# Mutating a nanobody against a pyridoxamine 5'-phosphate oxidase N-terminal domain-containing protein

Target, the pyridoxamine 5'-phosphate oxidase N-terminal domain-containing protein from Amycolatopsis: MSGIELSQDVTDRLGKEAVAWLVTVNAKGQPQASPVWYLWHGGALWVQSQPDVGKTRNIGTNPKVAFHLDGDGRGGGIVSIDATAELGGTPSEGYREAYAAKYEHLITGALKTTVEGFFDDYSVPIAITPARVRAW

Starting nanobody, numbered sequentially rather than by an antibody scheme: EVQLVESGGGLVQAGGSLGLSCSASGLDIKYDIMGWYRQAPGKQREFVARILNKKSIIYADTVKGRFTISRDNAKNTVYLQMNSLKPEDTAVYYCSSVRIPQTEYWGQGTLVTVSS

Modelled complex:
């Protein structure tokens, strides 16, 4: 059981903001940032991914990641999280329901699929365990 | 720069068939949900079909059984085969690409006219 407590202000933003940036490092040491959907659940950040994409390959060889919210566009409103990532973990009970509560309108509206179809398509959970949080 | 370019539109008689294609550049479509939408004059753009992979395909009710969406990732191209065409299928057909979280790209469209 290792992970850090996040402040209420940070967890509130993780519950409301749809998009964050996940930075992974490829085999040549190059950091790569990609936008993700995510859920703070059971003490970890969870990203649902398709199998065999860049971020999953990078995590498979280097588990050190950064997770960053958008901020306010002016360099404020920062939440920056140093973390480790693991492919294929098992989220705690209630995960799919909580994920659907946050994203169902985008799953049906933008992706034109069902919640069930989404999890069938984006079948690889990525567990992201925060190690250090900087916020201002 | 991402570009989606539709082709294959034209004039066809009711009951006929037409194949559309959408070629992508600037992105690898393997990871995207690819779709077709259409817009008739004076109407809102409506969903036609979308595909992620062979097990994840959705059609609008109005085209089920008549239209088939497919993709060729090696050619970076998505297709729409339209059979048993009706005058109400007349529209500009648009190709779309969607990747989580919400990056969405659209083509310029190709006109399909179905005469009675």
């Amino acid at each position: 059981m290792s992970g850090i407590e996040l402040s209420q202000d940070v967890t509130d933003r993780l519950g409301k903001e749809a998009v964050a940036w996940l930075v992974t490092v490829n085999a040549k040491g190059q950091p790569q940032a990609s936008p993700v959907w995510y859920l703070w659940h059971g003490g970890a950040l969870w990203v649902q991914s398709q199998p065999d994409v860049g971020k999953t390959r990078n995590i498979g060889t280097n588990p050190k990641v950064a997770f960053h919210l958008d901020g306010d566009g002016r360099g404020g409103g920062i939440v920056s999280i140093d973390a480790t990532a693991e492919l294929g973990g098992t989220p705690s009970e209630g995960y799919r329901e909580a994920y659907a509560a946050k994203y169902e309108h985008l799953i049906t509206g933008a992706l034109k699929t069902t919640v069930e179809g989404f999890f069938d398509d984006y079948s690889v959970p990525i567990a992201i365990t925060p190690a250090r949080v900087r916020a201002w | 720069e991402v570009q989606l370019v539709e082709s294959g539109g034209g004039l066809v008689q009711a009951g006929g068939s037409l194949g559309l294609s959408c070629s992508a550049s600037g992105l690898d479509i393997k990871y995207d949900i690819m779709g077709w939408y259409r817009q008739a004059p004076g109407k809102q753009r409506e969903f036609v079909a979308r595909i992620l992979n062979k097990k994840s395909i959705i059609y609008a009710d109005t085209v089920k059984g008549r239209f088939t969406i497919s993709r060729d990732n090696a050619k970076n191209t998505v297709y729409l085969q339209m059979n048993s065409l009706k005058p109400e299928d007349t529209a500009v057909y648009y190709c779309s690409s969607v990747r989580i979280p919400q990056t969405e790209y659209w083509g310029q469209g190709t006109l399909v006219t179905v005469s009675s």

All structures and binding outcomes described here were computed, not measured.

## I33→V/I100→S

With I33→V/I100→S in place, predicted binding fell. In the starting nanobody, I33 of CDR1 lay against target L111, and I100 of CDR3 nestled among target W37, L111, F118 and Y122. The mutant could not be placed reliably on the target. Both mutations removed nonpolar surface from this hydrophobic patch, a plausible cause, although their effects could not be separated.

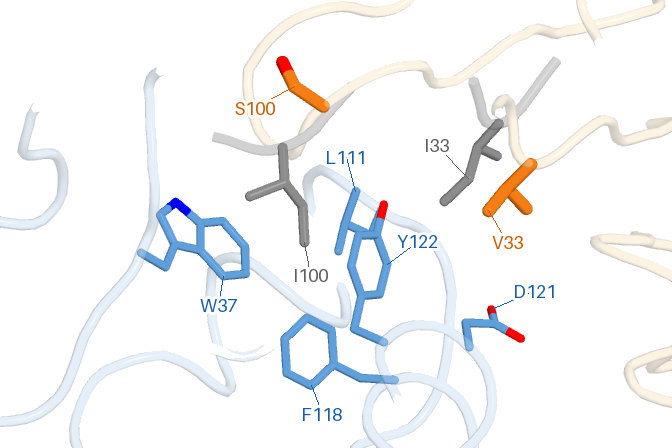
I100→S and I33→V near target W37, L111, F118 and Y122, with old side chains gray, new ones orange and target residues blue. In every panel, a dashed line is a polar contact in that particular model; a bond that most other predictions lack is treated as absent in the text.

## Y31→F/N53→A

Predicted binding after Y31→F/N53→A was worse than that of the running best, still the starting nanobody. Y31 of CDR1 had made a backbone hydrogen bond to target Q50 and rested on target V53, while N53 of CDR2 had no persistent partner. No dependable pose emerged. Phenylalanine keeps the ring and backbone of tyrosine, so these contacts did not explain the loss.

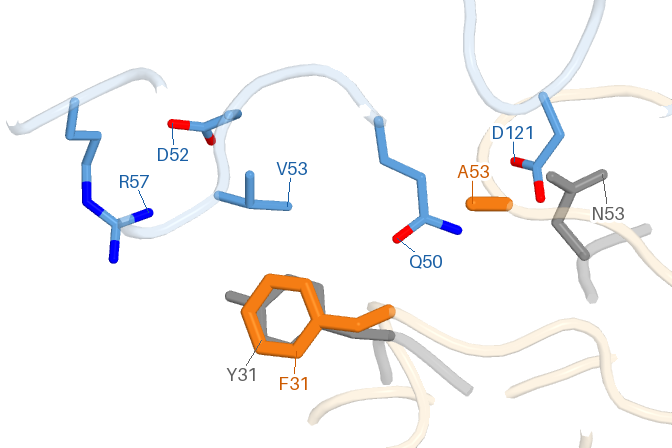
Y31→F and N53→A near target Q50, D52, V53 and D121.

## R50→K

Following R50→K, predicted binding to the target was reduced. R50 of CDR2 had hydrogen-bonded to T113 in a target loop, and the mutant's placement was uncertain. Lysine preserves the charge, so the longer reach of arginine, or its broad hydrogen-bonding guanidinium group, probably mattered.

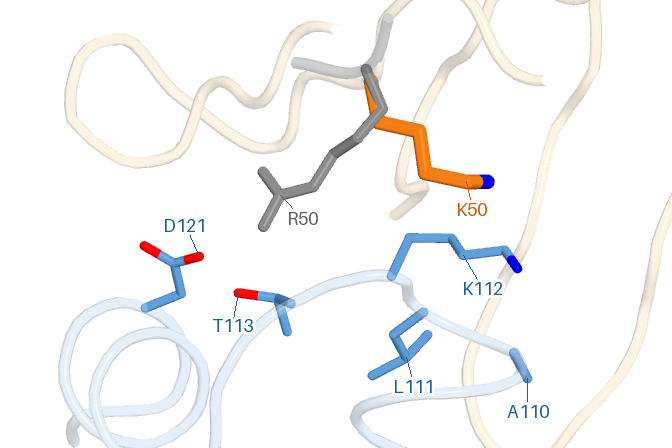
R50→K near target L111, K112 and T113.

## L52→I/I100→M

With L52→I/I100→M in place, modelled binding fell. L52 of CDR2 had leaned on target Q50 and D121, and the nanobody's I100 had occupied the hydrophobic patch. The mutant found no convincing pose. Both replacements were nonpolar, which suggested that shape mattered at one or both positions.

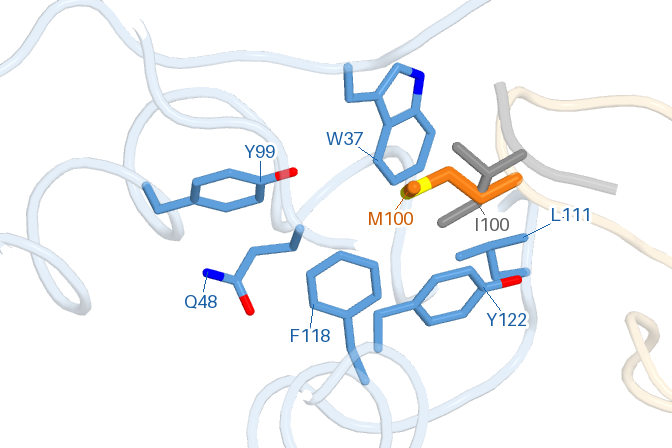
I100→M near target W37, L111, F118 and Y122.

## I100→R

Predicted binding after I100→R was worse than that of the running best, and the model could not settle on a complex. Here the nanobody's I100 had changed alone. A long, charged side chain among target W37, L111, F118 and Y122 probably fitted poorly and was costly to withdraw from water.

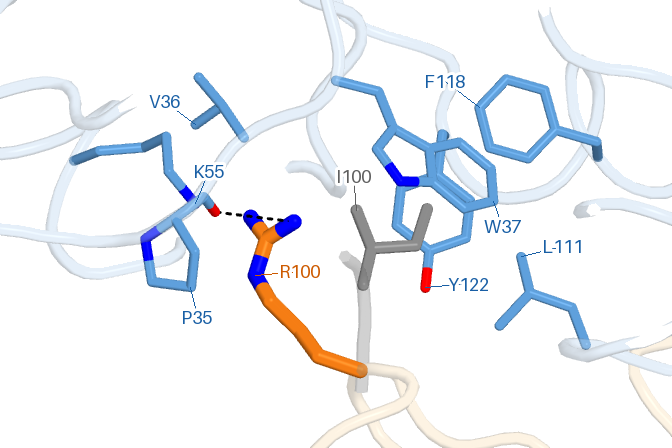
I100→R near target W37, L111, F118 and Y122.

## I58→V

Following I58→V, predicted binding to the target was enhanced. I58 of CDR2 had pressed against target T113, whereas the shorter valine only grazed target K112. Trimming a methyl group may have let this target loop sit more comfortably, but the contacts offered no clear explanation. The mutant became the running best.

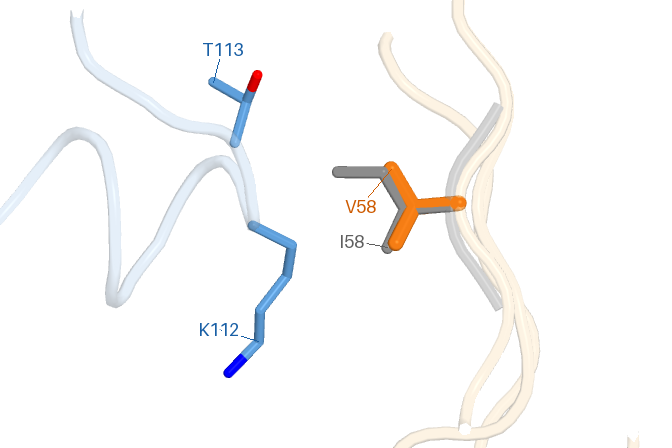
I58→V near target K112 and T113.

## L52→S/I100→V

With L52→S/I100→V in place, predicted binding fell sharply, and no reliable pose remained. Serine shortened the CDR2 side chain that had met target Q50 and D121, and valine offered less bulk to the patch around target F118. Lost packing at either site could have been responsible.

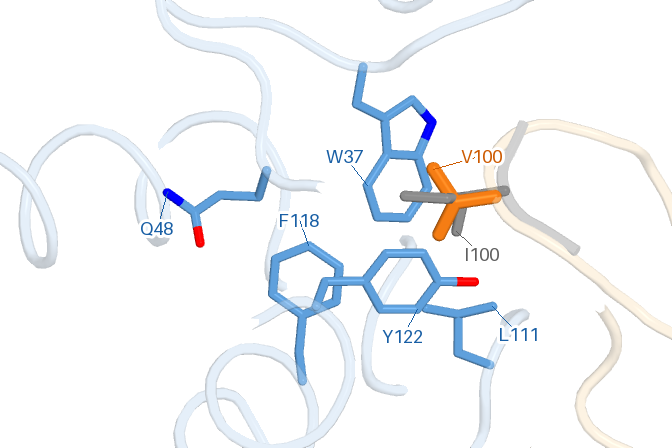
I100→V near target W37, L111, F118 and Y122.

## Q102→L

Predicted binding after Q102→L was better than that of the running best. Q102 of CDR3 had touched target L106 in the starting design but had no lasting contact once V58 was present. Leucine packed against target W37, L106 and A110, apparently extending the hydrophobic interface where a polar amide had contributed little. L102 was carried forward with V58.

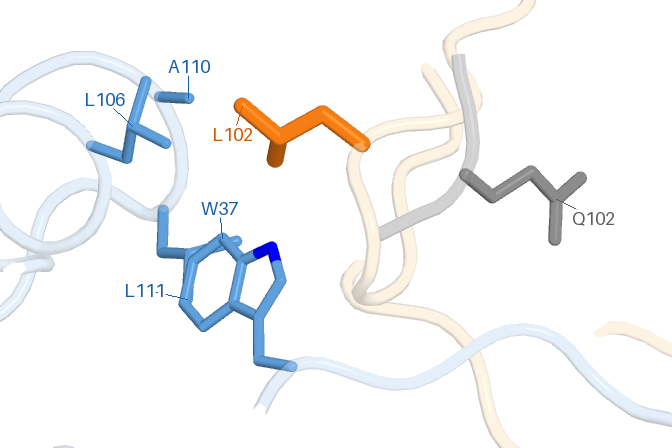
Q102→L near target W37, L106, A110 and L111.

## L52→N/S56→N

Following L52→N/S56→N, predicted binding to the target was greatly reduced. In CDR2, L52 had packed against target Q50 and D121, and S56 had hydrogen-bonded to that same aspartate. The mutant had no trustworthy pose. Asparagine can also form hydrogen bonds, but its geometry may have been unsuitable at either position.

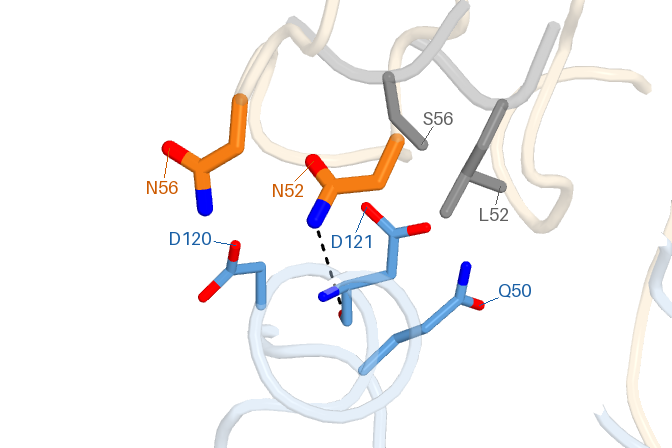
L52→N and S56→N near target Q50, D120 and D121.

## S56→Y

With S56→Y in place, predicted binding stayed about level. The serine's hydrogen bond to target D121 gave way to tyrosine packing against target E116, G117 and D120. The nanobody's L52 moved from target Q50 toward G117, and its I100 and P101 gained backbone hydrogen bonds to target Y122 and W37, respectively. Meanwhile, framework Y37 left target K112, and the nanobody's R50 lost its bond to target T113. Gains and losses seemed to cancel, and S56 was retained.

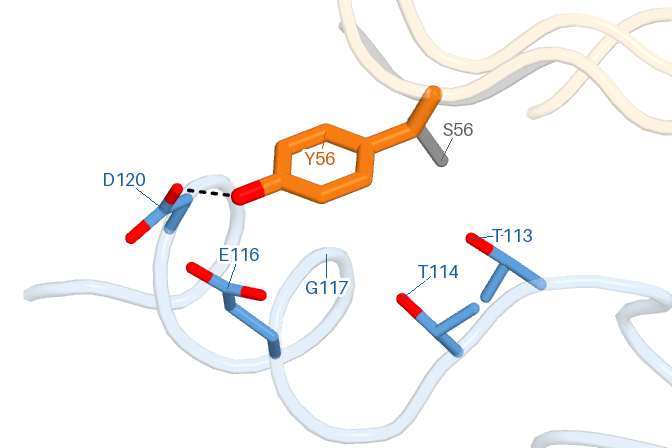
S56→Y near target E116, G117 and D120, with the old nanobody laid onto the new pose.

## L52→T

Predicted binding after L52→T was worse than that of the running best. Where leucine had packed against target Q50 and D121, the smaller threonine only brushed D121, and the nanobody's S56 lost its hydrogen bond to that residue. In CDR3, I100 gained a backbone hydrogen bond to target Y122 and L102 reached target L111, but these apparently did not compensate for the loosening of CDR2.

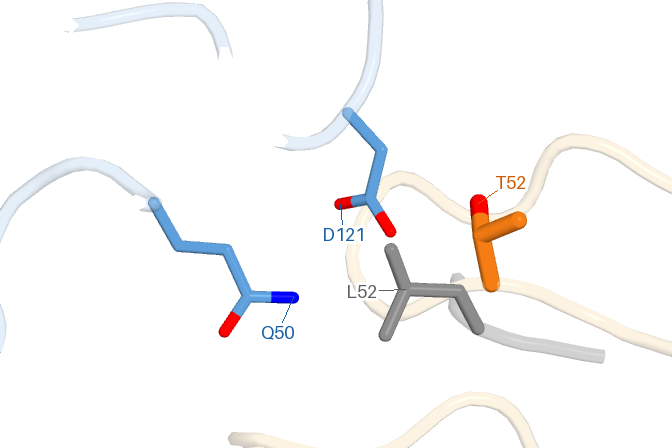
L52→T near target Q50 and D121.

## Y31→L/I33→L

Following Y31→L/I33→L, predicted binding to the target was reduced. The nanobody's L31 kept the backbone hydrogen bond to target Q50 and the packing against target V53, and its L33 still met target L111. Since the partners were unchanged, the contacts left the decline unexplained.

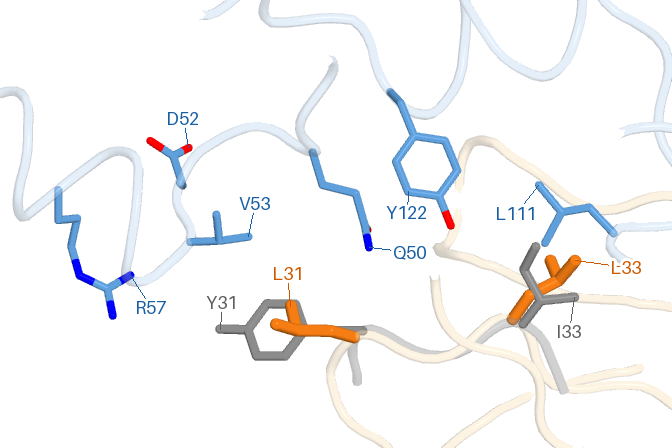
Y31→L and I33→L near target Q50, V53 and L111.

## L52→N

With L52→N in place, predicted binding fell steeply. The packing of the nanobody's leucine against target Q50 and D121 was replaced by no dependable pose at all. This mutation alone was therefore enough to produce a loss like that of L52→N/S56→N, perhaps because a planar, polar amide fitted the space badly.

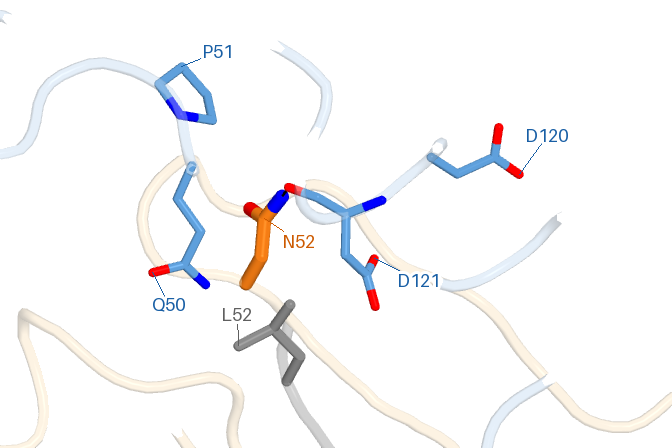
L52→N near target Q50, D120 and D121.

## I33→L

Predicted binding after I33→L was far worse than that of the running best. The nanobody's isoleucine had rested on target L111, but the leucine mutant could not be positioned with confidence. Moving the side-chain branch may have disturbed the local fit. Because L33 had kept that contact alongside L31, its effect seemed to depend on the surrounding residues.

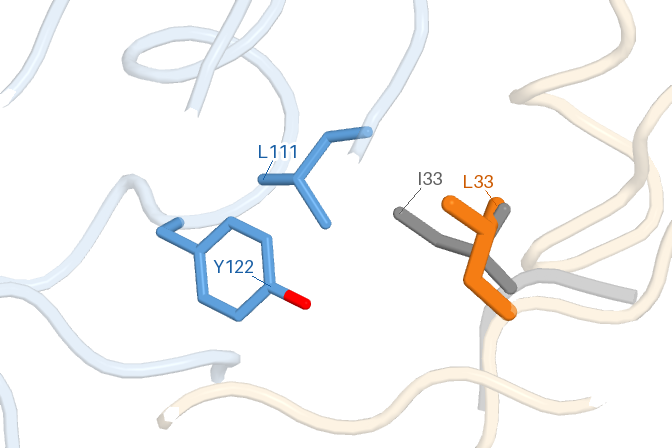
I33→L near target L111 and Y122.

## I100→T

Following I100→T, predicted binding to the target was strongly reduced, with no credible pose. Threonine kept the β-branch of the nanobody's isoleucine but was smaller and brought a hydroxyl to target W37, L111, F118 and Y122. Together with I100→R, this suggested that the patch needed a well-fitted nonpolar side chain.

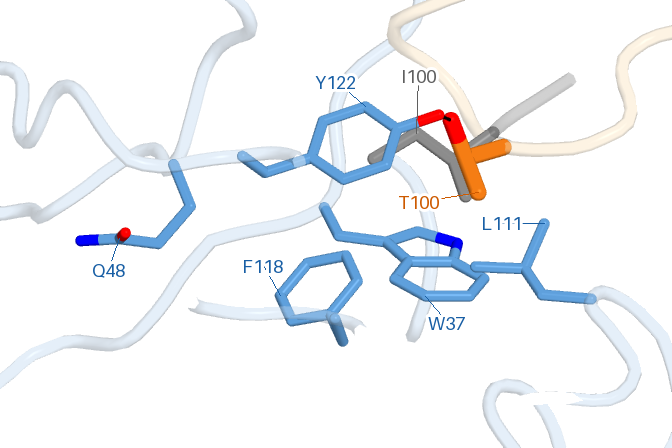
I100→T near target W37, L111, F118 and Y122.

## I33→L/L52→T

With I33→L/L52→T in place, predicted binding rose markedly. The nanobody's L33 kept the contact with target L111 and added target T113. Its T52, unlike the leucine packed against target Q50 and D121, only skimmed target T113, G117 and D121.

CDR2 now engaged the target differently: N53 and K54 formed backbone hydrogen bonds to target D121, and K54 lay against target D120. The hydrogen bonds from the nanobody's R50 to target T113 and from its S56 to target D121 disappeared, as did the contact of framework Y37 with target K112.

Each mutation alone had lowered predicted binding in the same background, so the gain belonged to the pair. The smaller T52 may have made room for L33 and allowed CDR2 to settle closer to the target's aspartates. Both mutations were kept.

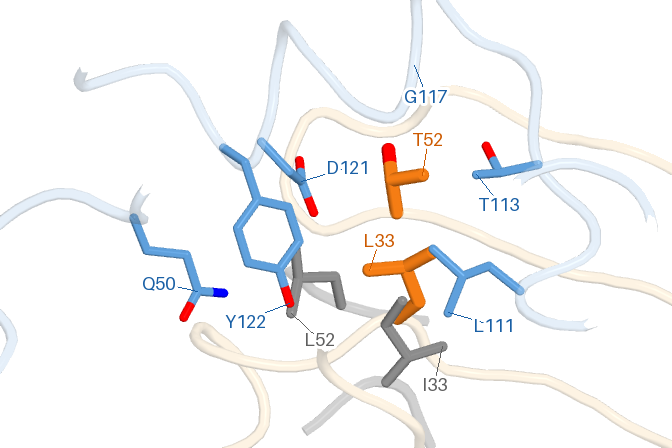
I33→L and L52→T near target L111, T113, G117 and D121.

## The final design

The best design overall carried I33→L/L52→T/I58→V/Q102→L. Its modelled interface was confident, and its predicted binding was far better than that of the starting nanobody.

Final sequence: EVQLVESGGGLVQAGGSLGLSCSASGLDIKYDLMGWYRQAPGKQREFVARITNKKSIVYADTVKGRFTISRDNAKNTVYLQMNSLKPEDTAVYYCSSVRIPLTEYWGQGTLVTVSS

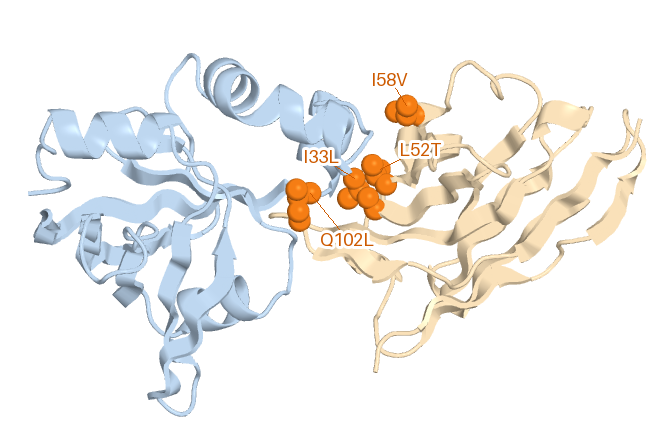
The whole final complex, with the target pale blue, the nanobody pale orange and side chains that differ from the start as orange spheres.

## What the predictions favored

The predictions favored nonpolar side chains against the target's hydrophobic patch. The nanobody's I100 sat among target W37, L111, F118 and Y122, and every mutant that replaced it fared worse, although only arginine and threonine were tested alone. Beside it, P101 covered target V19, P35, V36 and W37, while L33, V98 and L102 converged on target L111. Leucine was preferred to glutamine at nanobody position 102.

Around this patch, the final model relied on hydrogen bonds, many involving backbone. The nanobody's Y31 bonded to target Q50 and D52, and its N53 and K54 to target D121. Its R50 bonded to the backbone of target L111 and, with framework F47, flanked target K112. Valine was favored over isoleucine at nanobody position 58, and position 56 tolerated tyrosine without gain.

The predictions argued against charged or polar residues at nanobody position 100, lysine at 50 and asparagine at 52. They favored L33 and T52 together, and disfavored introducing either without the other.